The target is an aminopeptidase from the Terrabacteria group.

Target sequence: MNKFQETIAKIMINNFSLDKSTAILVLTDKSTVKLGQKFRAALVKEEYLADIVIMEDRTKSGEEPPKEAAEKMLNYGLVFCLTKHSLTHTVARKNANSNGIGVITMPGITEDMFLEGAMSADYSLVKKETLEMTTKLTNAKKVIISTGNELKLTIPVEGRKGVPSTGVFKEKAASGNLPSGEAYIAPIEGIAEGKIEINGSIAGIGLLDSPVVLSIEKGRLVSASGESGDQLLSLLGMDDGRMLCELGIGTNHAARLTGNILEDEKAYNTIHVAFGSNHTFGGTIKTNVHIDCVTKEPEMEWEF

Starting minibinder: MDYDDLTFEELEELGERLGGLFAEYDPDNPVIIVNPPNPGSDRGRANEAFDELLEAFIKALEREDDRRDRDRDRDRDRR

Predicted starting complex, target first:
């Protein structure tokens, strides 16, 4: 059994509690179809009933799938979305969940994630560490992050609920990412203060050749260093897109930093801060942008 | 068998003969639905034929995308 096949066999046994008679859909797009085909073939080798639907690429995260694809999702018990852009925040995904259908979104998934990356993790450990970290985030009043040359960012979170992304989907009509492994929280808007050095990656920019220093005043990104910092500010726009909206902590020991945000933000011993929208996970910011900034090996101080 | 030069209609006919399903292609709503071959006791052979047929449909999609890109470029240049 090759490594790709082995990883999928383990995921299906460890991350799900599916009856082999449950119909599975692999929903993929033209950009991802070769991997989608391999994924479906692997499910069939493990004796699952798996179909495939191939749609045109979407142009951005949150764009609805074509109507026929959305309707096809309703004929299954579980849908895997191997697509270029995320379907997580779509009416189609919400409708499928409302009809008792599990939906797993895998935006930007690559084959190597199954071989040496985040899909190959021990998900019982990922779940354990994610739930522990989620509890810490929920119970914390604030988190102080130290990076670089004594830069500190203070992020108040009191009263907010941490959100686990464990990659383990044993409940009916579950939804979430694979690969997975993070705990995240919506900070209290408008009060975070300080500086953070980003040395990993920035969504929409990729792996960083040199660190970017972010300065945050009253919960707002007010400056970002260098060409990558200028690019980040341009992507966020001038309004609520610059508001600090998320603190996330990676918990997946097999996840790597590659410039692919699906995997990067799951990496163990990383955190990410995001700017933009957070109304979907307990915050108050509603805007059309959400950009994650991943940094490696931060020091964190917790106030409970 | 070389599937590379087959049309969608020829691939669909072949899929039916192999006990499989076929792509539905709609230019106004381009979703290709490829269902597995008929379930049965010979699932291994059916899945090999399905994988070959699916590969051919993927290549046919690439040819259609190339045609559309040429048509879009011509339409963009028209006055």
């Amino acid at each position: 059994m090759n490594k790709f096949q082995e990883t999928i066999a383990k995921i299906m046994i460890n991350n799900f509690s599916l009856d082999k008679s449950t119909a599975i859909l692999v929903l993929t797009d033209k950009s991802t179809v070769k991997l989608g085909q391999k994924f479906r073939a692997a499910l069939v080798k493990e004796e699952y009933l798996a179909d495939i639907v191939i749609m045109e690429d979407r142009t951005k995260s949150g764009e609805e799938p074509p109507k026929e694809a959305a309707e096809k999702m309703l004929n299954y018990g579980l849908v895997f979305c191997l697509t270029k852009h995320s379907l997580t925040h779509t009416v189609a995904r919400k409708n499928a969940n409302s009809n008792g259908i599990g939906v797993i979104t895998m935006p930007g998934i690559t084959e190597d994630m199954f071989l040496e990356g985040a899909m190959s993790a021990d998900y019982s450990l990922v779940k354990k560490e994610t739930l522990e970290m989620t509890t810490k985030l929920t119970n914390a009043k604030k988190v102080i992050i130290s990076t670089g040359n004594e830069l500190k960012l203070t992020i108040p979170v009191e009263g907010r609920k941490g959100v686990p992304s464990t990659g383990v989907f044993k409940e009916k009509a579950a939804s979430g990412n694979l690969p997975s492994g993070e705990a995240y929280i919506a900070p209290i808007e408008g009060i975070a203060e300080g500086k953070i050095e980003i040395n990993g990656s920035i969504a929409g920019i990729g792996l960083l050749d040199s660190p970017v220093v972010l300065s945050i005043e009253k919960g707002r990104l007010v400056s970002a260093s260098g060409e990558s910092g200028d690019q980040l500010l341009s992507l966020l726009g001038m309004d609520d897109g610059r508001m600090l909206c998320e603190l996330g902590i990676g918990t997946n020991h097999a996840a790597r930093l590659t410039g692919n945000i699906l995997e990067d933000e799951k990496a163990y011993n990383t955190i990410h801060v995001a700017f933009g929208s957070n109304h979907t996970f307990g915050g108050t910011i509603k805007t059309n942008v959400h950009i994650d900034c991943v940094t490696k090996e931060p020091e964190m101080e917790w106030e409970f | 068998m070389d599937y590379d030069d087959l049309t969608f209609e020829e691939l669909e006919e072949l899929g039916e003969r192999l006990g499989g399903l076929f792509a539905e292609y709609d230019p106004d709503n381009p979703v290709i639905i490829v269902n597995p071959p008929n379930p049965g006791s010979d699932r291994g052979r059916a899945n090999e034929a399905f994988d070959e047929l699916l590969e051919a449909f993927i290549k046919a999609l690439e040819r259609e995308d190339d045609r559309r890109d040429r048509d879009r470029d011509r339409d963009r240049d028209r006055r």

All structures and outcomes here are computed predictions, and none has been tested experimentally.

Under the first pair of substitutions, P30G/L54V, predicted binding was better. P30, in the binder's second strand, had rested against target E56, and glycine formed a backbone hydrogen bond there instead. Proline lacks an amide hydrogen, so replacing it plausibly helped the strand pair with the target. On the binder's second helix, the smaller V54 kept leucine's contact with target Q37 but lost the one with I52. Either change could have driven the gain, and both entered the current lead.

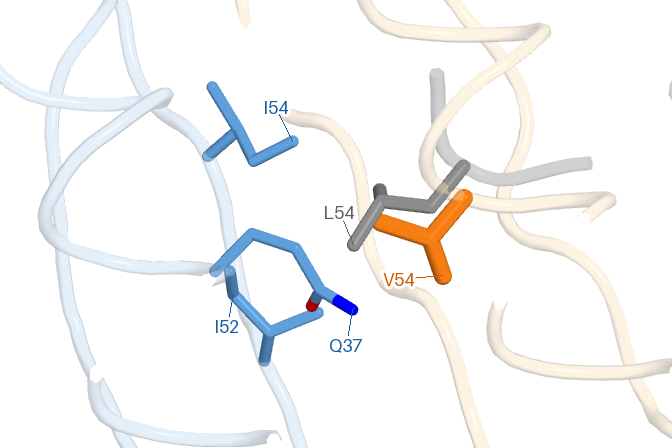
L54V beside target Q37, I52 and I54, with the old side chain in gray, the new one in orange and target residues in blue. Dashes in these pictures mark polar contacts in a single prediction; a bond that most other predictions lack is treated as absent in the text.

From what the model said, P36I likely enhanced binding a great deal. In the loop just after the binder's second strand, proline had packed against target D51, whereas isoleucine hydrogen-bonded to it through the backbone. Binder N35 also settled against that aspartate, and binder P39 and R43 reached target L49. The benefit may have come more from freeing the backbone than from the isoleucine side chain. P36I was carried forward.

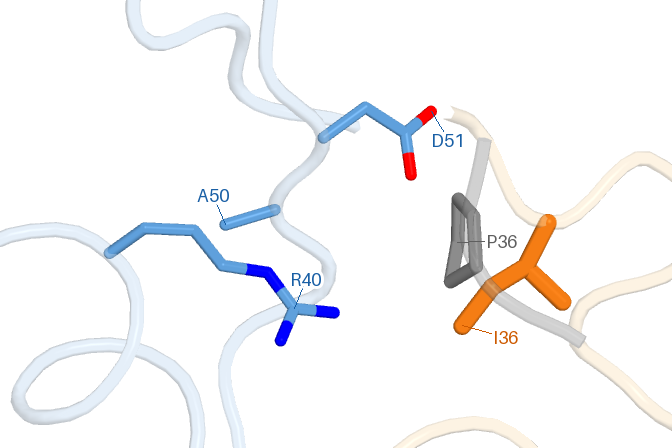
P36I with target R40, A50 and D51.

N35A/F50L was worth a look because it improved predicted binding. At the end of the binder's second strand, alanine stayed against target D51 while giving up asparagine's hydrogen bond to K72. On the second helix, F50 had touched target R40, D51 and I52, and leucine kept only R40. Smaller side chains may have let the surfaces sit together more comfortably, though their separate effects are unknown. Both joined the current lead.

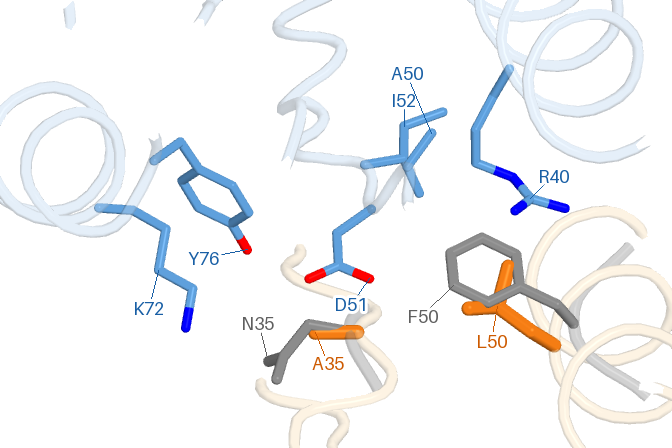
F50L and N35A among target R40, A50, D51, I52, K72 and Y76.

For the A35V/R68A variant, predicted affinity fell sharply relative to the current lead. Alanine at 68, on the binder's second helix, removed a positive charge near target K30 and made no lasting contact. Meanwhile, V35 formed a backbone hydrogen bond with target I52, and binder I33 formed one with I54 while leaving V53 and K72. Those backbone partners had belonged to binder residues 34 and 32, so the strand seemed to have slipped by one position. Neither substitution was kept.

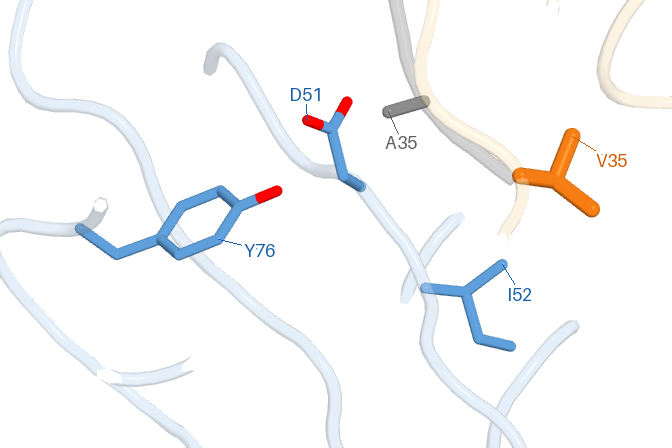
A35V near target D51, I52 and Y76.

With V34T/E55M, modelled binding was far worse, and the pair was dropped. Binder V34 had held target I52 through a backbone hydrogen bond, but threonine only grazed I52, V53 and K72. On the helix, M55 packed against target Q37, which glutamate had hardly reached. The binder shifted, and its G30, V31 and I32 lost contacts. A polar group in the middle of the pairing strand is a plausible cause, but the methionine could also have contributed.

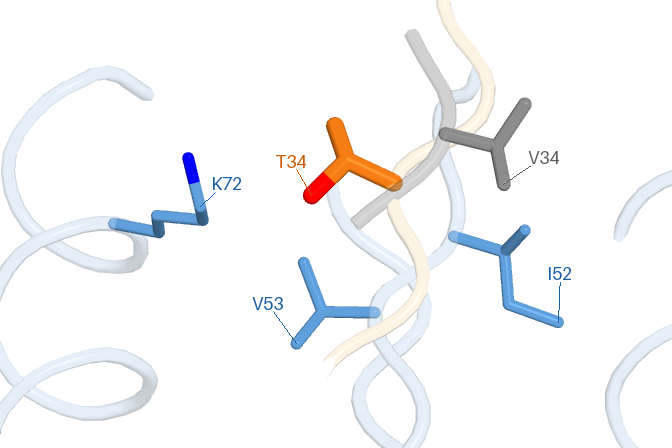
V34T alongside target I52, V53 and K72.

According to the model, R68M likely had no effect on binding. As in the earlier alanine variant, a like charge near target K30 disappeared, and the replacement found no steady partner. Any repulsion from this part of the binder's helix was apparently too weak to matter, and the current lead kept its arginine.

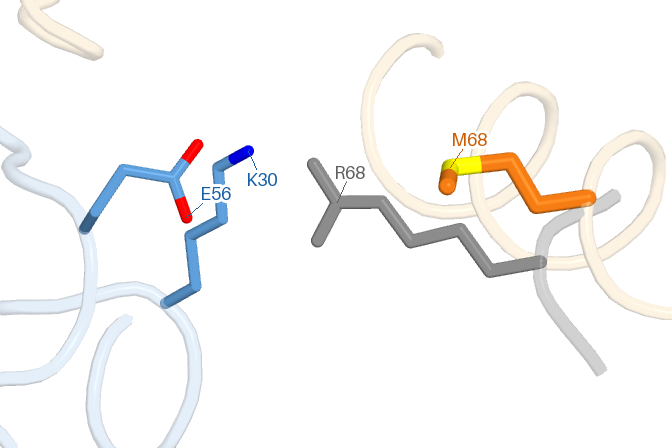
R68M near target K30 and E56.

I33F/L50I merited a look because it impaired predicted binding. Binder I33 had lain against target V53 and K72, whereas phenylalanine packed on I54 and hydrogen-bonded to its backbone. The pose moved, with binder A35 taking over the bond to target I52 from V34, another apparent slip of the strand. I50 still touched target R40, as leucine had. The aromatic ring may have fitted poorly in the original alignment, although it was not tried alone. Both substitutions were left behind.

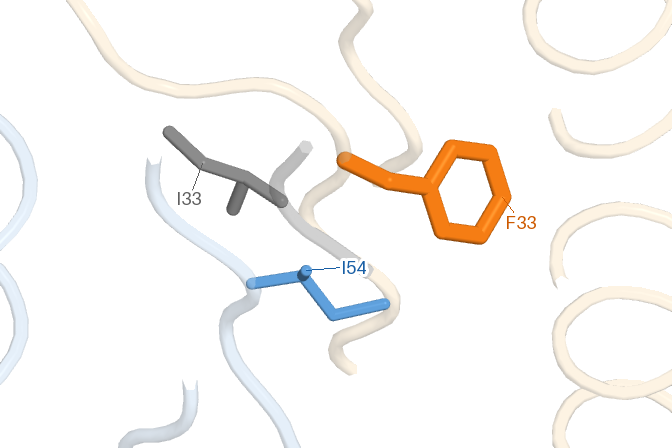
I33F with target I54, showing the old binder laid onto the new pose.

For V31K/I58T, computed affinity dropped far below that of the current lead, which stayed in place. V31, on the binder's strand, had packed against target P66, and I58, on its helix, against target V33, K34 and Q37. The model could not place the variant with confidence, so its contacts are unknown. Trading these greasy side chains for a charged and a polar one may have weakened both parts of the interface at once.

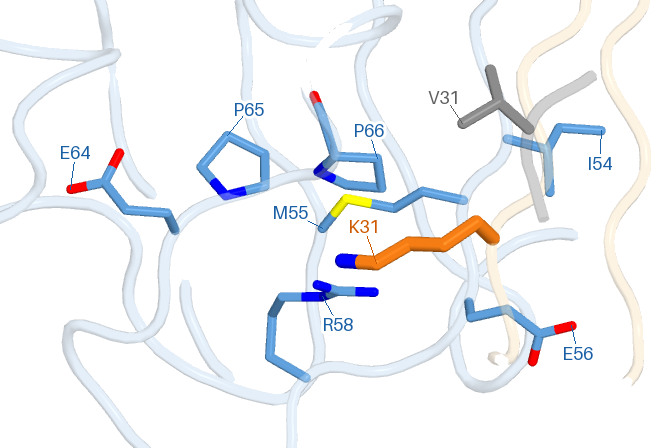
V31K, laid onto the earlier design's pose, with target I54, M55, E56, R58, E64, P65 and P66.

Under A35V alone, predicted binding was far worse. Valine touched target D51 just as alanine had, but farther along the binder's strand, I32 lost its packing on target I54. This substitution was therefore enough for a large loss without R68A. The contacts explain little, but both valine designs suggest that a side chain branching next to the backbone is awkward here. Alanine stayed.

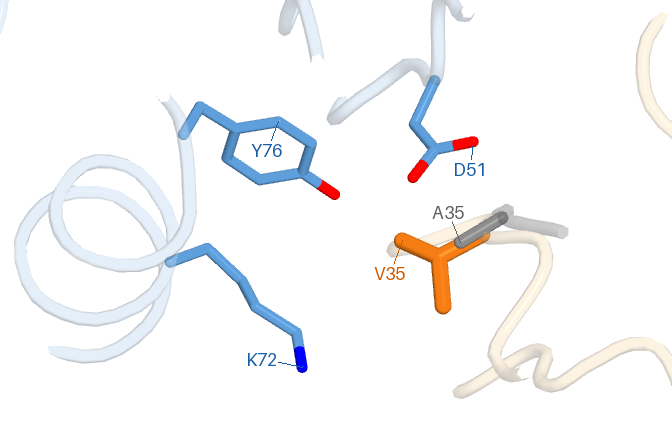
A35V with target D51, K72 and Y76.

The model indicated that L50W likely diminished binding greatly. Leucine on the binder's helix had packed against target R40, which tryptophan scarcely touched. Binder V34 lost its backbone bond to target I52, A35 left target D51, and the binder's own D51 lost its hydrogen bond to target Q37. The large ring system probably could not fit without disturbing both helix and strand, and it was not kept.

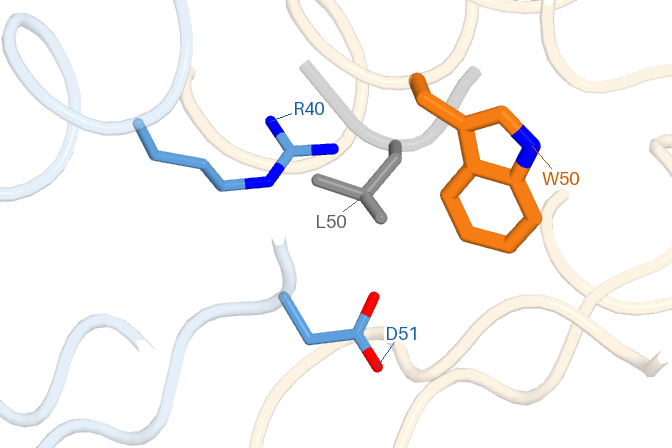
L50W beside target R40 and D51.

V34L deserved a look because it improved predicted binding. Leucine preserved the binder strand's backbone hydrogen bond to target I52 and added packing against that residue. Its longer hydrophobic side chain seemed to reach a surface that valine covered less well, a reading consistent with the poor showing of the earlier design carrying short, polar threonine. This design became the current lead.

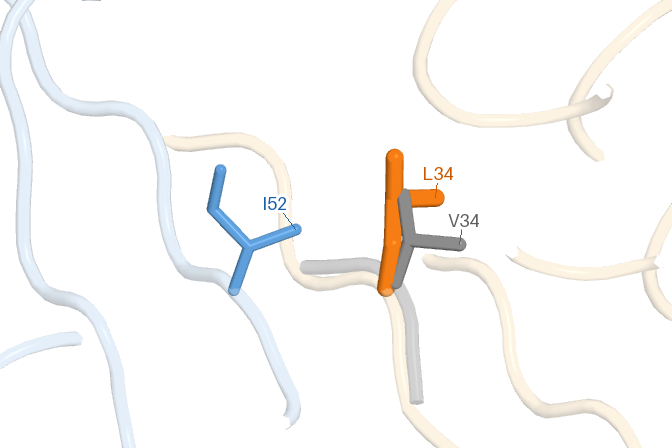
V34L next to target I52.

For the N38D variant, predicted affinity stayed level. Neither asparagine nor aspartate at this binder loop position held a steady contact with the target. Elsewhere, binder R43 gained hydrogen bonds to the backbone of target K20 and E47, and L61 touched target I54, but these brought no evident benefit. The current lead was unchanged.

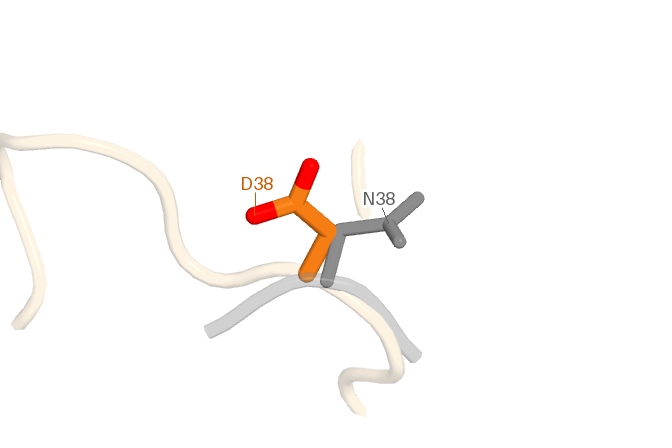
N38D, with no target residue close enough to be drawn.

Under F22D/N29T, modelled binding was essentially unaffected. Position 22, in the binder's first strand, had no lasting target contact with either residue. In the following loop, N29 had only brushed target P66 and E68, while threonine packed on E68 and hydrogen-bonded to it. Neighboring G30 lost its backbone bond to target E56, so gain and loss may have cancelled. The pair was not adopted.

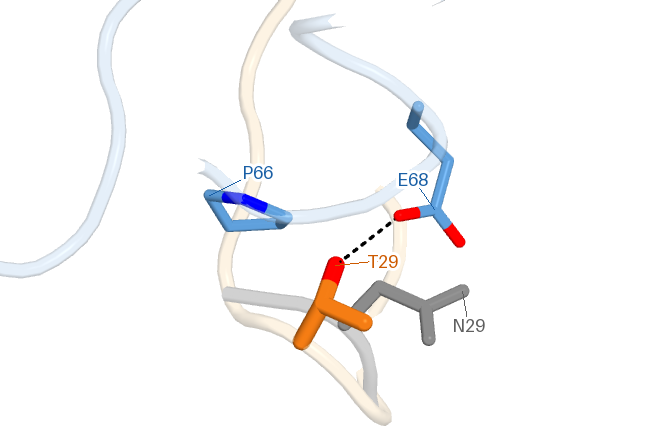
N29T near target P66 and E68.

Going by the model, E16R likely left binding unchanged. This position on the binder's first helix engaged the target with neither side chain, which probably explains why reversing its charge mattered so little. Binder R43 again found the backbone of target E47, with no clear payoff. Glutamate was retained.

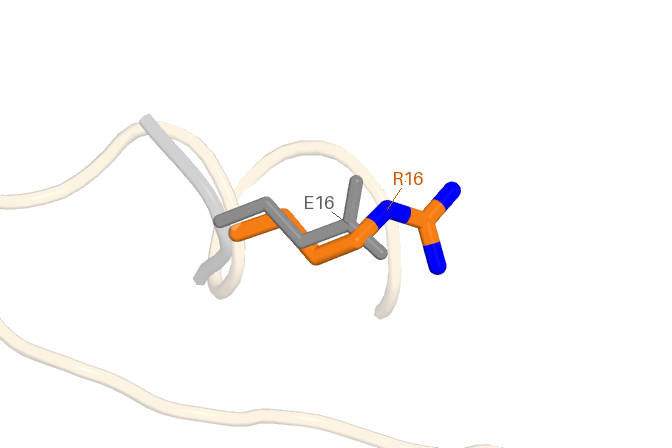
E16R, with no target residue within drawing range.

P39R/L61I was worth examining because it did not move predicted binding. In the binder's loop, arginine kept proline's contact with target L49 and added a salt bridge to target D51. On the helix, isoleucine packed against target K30 as leucine had, and binder E64 gained a salt bridge to that lysine. Exposed charge pairs compete with water, which may be why they added so little. The current lead stood.

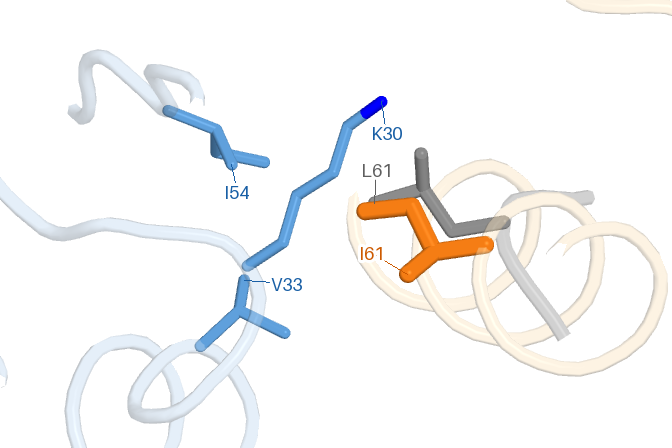
L61I with target K30, V33 and I54.

For I32H, predicted affinity fell steeply. Histidine kept the binder strand's backbone bond to target I54, packed on K30 and hydrogen-bonded to E56. However, binder A35, I58 and L61 lost their packing on target D51, K34 and K30, respectively. Fresh contacts, including a salt bridge from binder D65 to target K30, did not compensate. A polar ring may have unsettled the hydrophobic packing where the binder's strand and helix meet the target, and it was not kept.

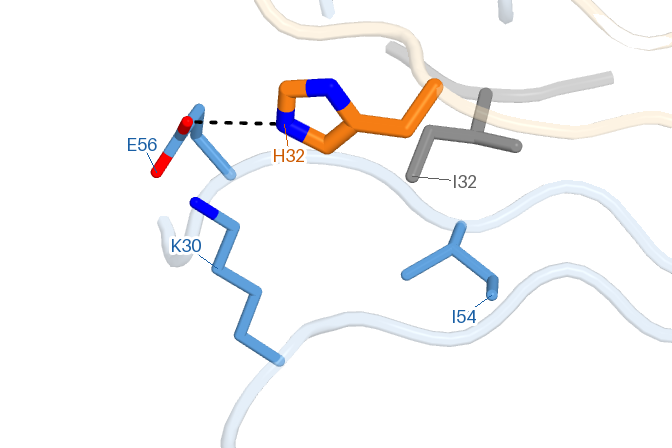
I32H among target K30, I54 and E56.

The best design overall was the one reached with V34L. It carried P30G/V34L/N35A/P36I/F50L/L54V, had a confidently modelled interface, and was predicted to bind far better than the starting design.

Final sequence: MDYDDLTFEELEELGERLGGLFAEYDPDNGVIILAIPNPGSDRGRANEALDELVEAFIKALEREDDRRDRDRDRDRDRR

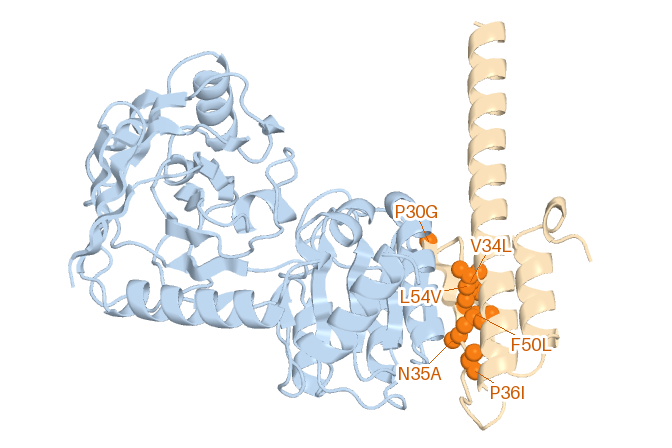
The final complex, with the target in pale blue, the binder in pale orange and side chains that differ from the start as orange spheres.

Above all, the predictions favor a binder strand that pairs with the target's edge from D51 to E56. Binder positions 32 and 34 anchor it through backbone bonds to target I54 and I52, and both appear to want aliphatic side chains, isoleucine and leucine respectively. Between them, I33 covers target V53 and K72. Small alanine suits position 35, and the ends of the strand seem better without proline, most clearly at 36.

Beside the strand, the predictions favor a helix with moderately sized hydrophobic residues: L50 against target R40, V54 against Q37 and I52, I58 against V33, K34 and Q37, and L61 against K30. Polar residues border them, with binder D51 meeting target Q37 and R40, E55 meeting Q37, and E62 meeting K34.

The clearest things to avoid are histidine at binder position 32, valine at 35 and tryptophan at 50, each a large predicted loss on its own. Phenylalanine at 33 and polar or charged residues at 31, 34 and 58 are also suspect, though they were only tried in pairs. Charge changes and extra salt bridges around the rim offered little, so the predictions favor keeping the strand aligned and snugly packed over adding contacts at the edges.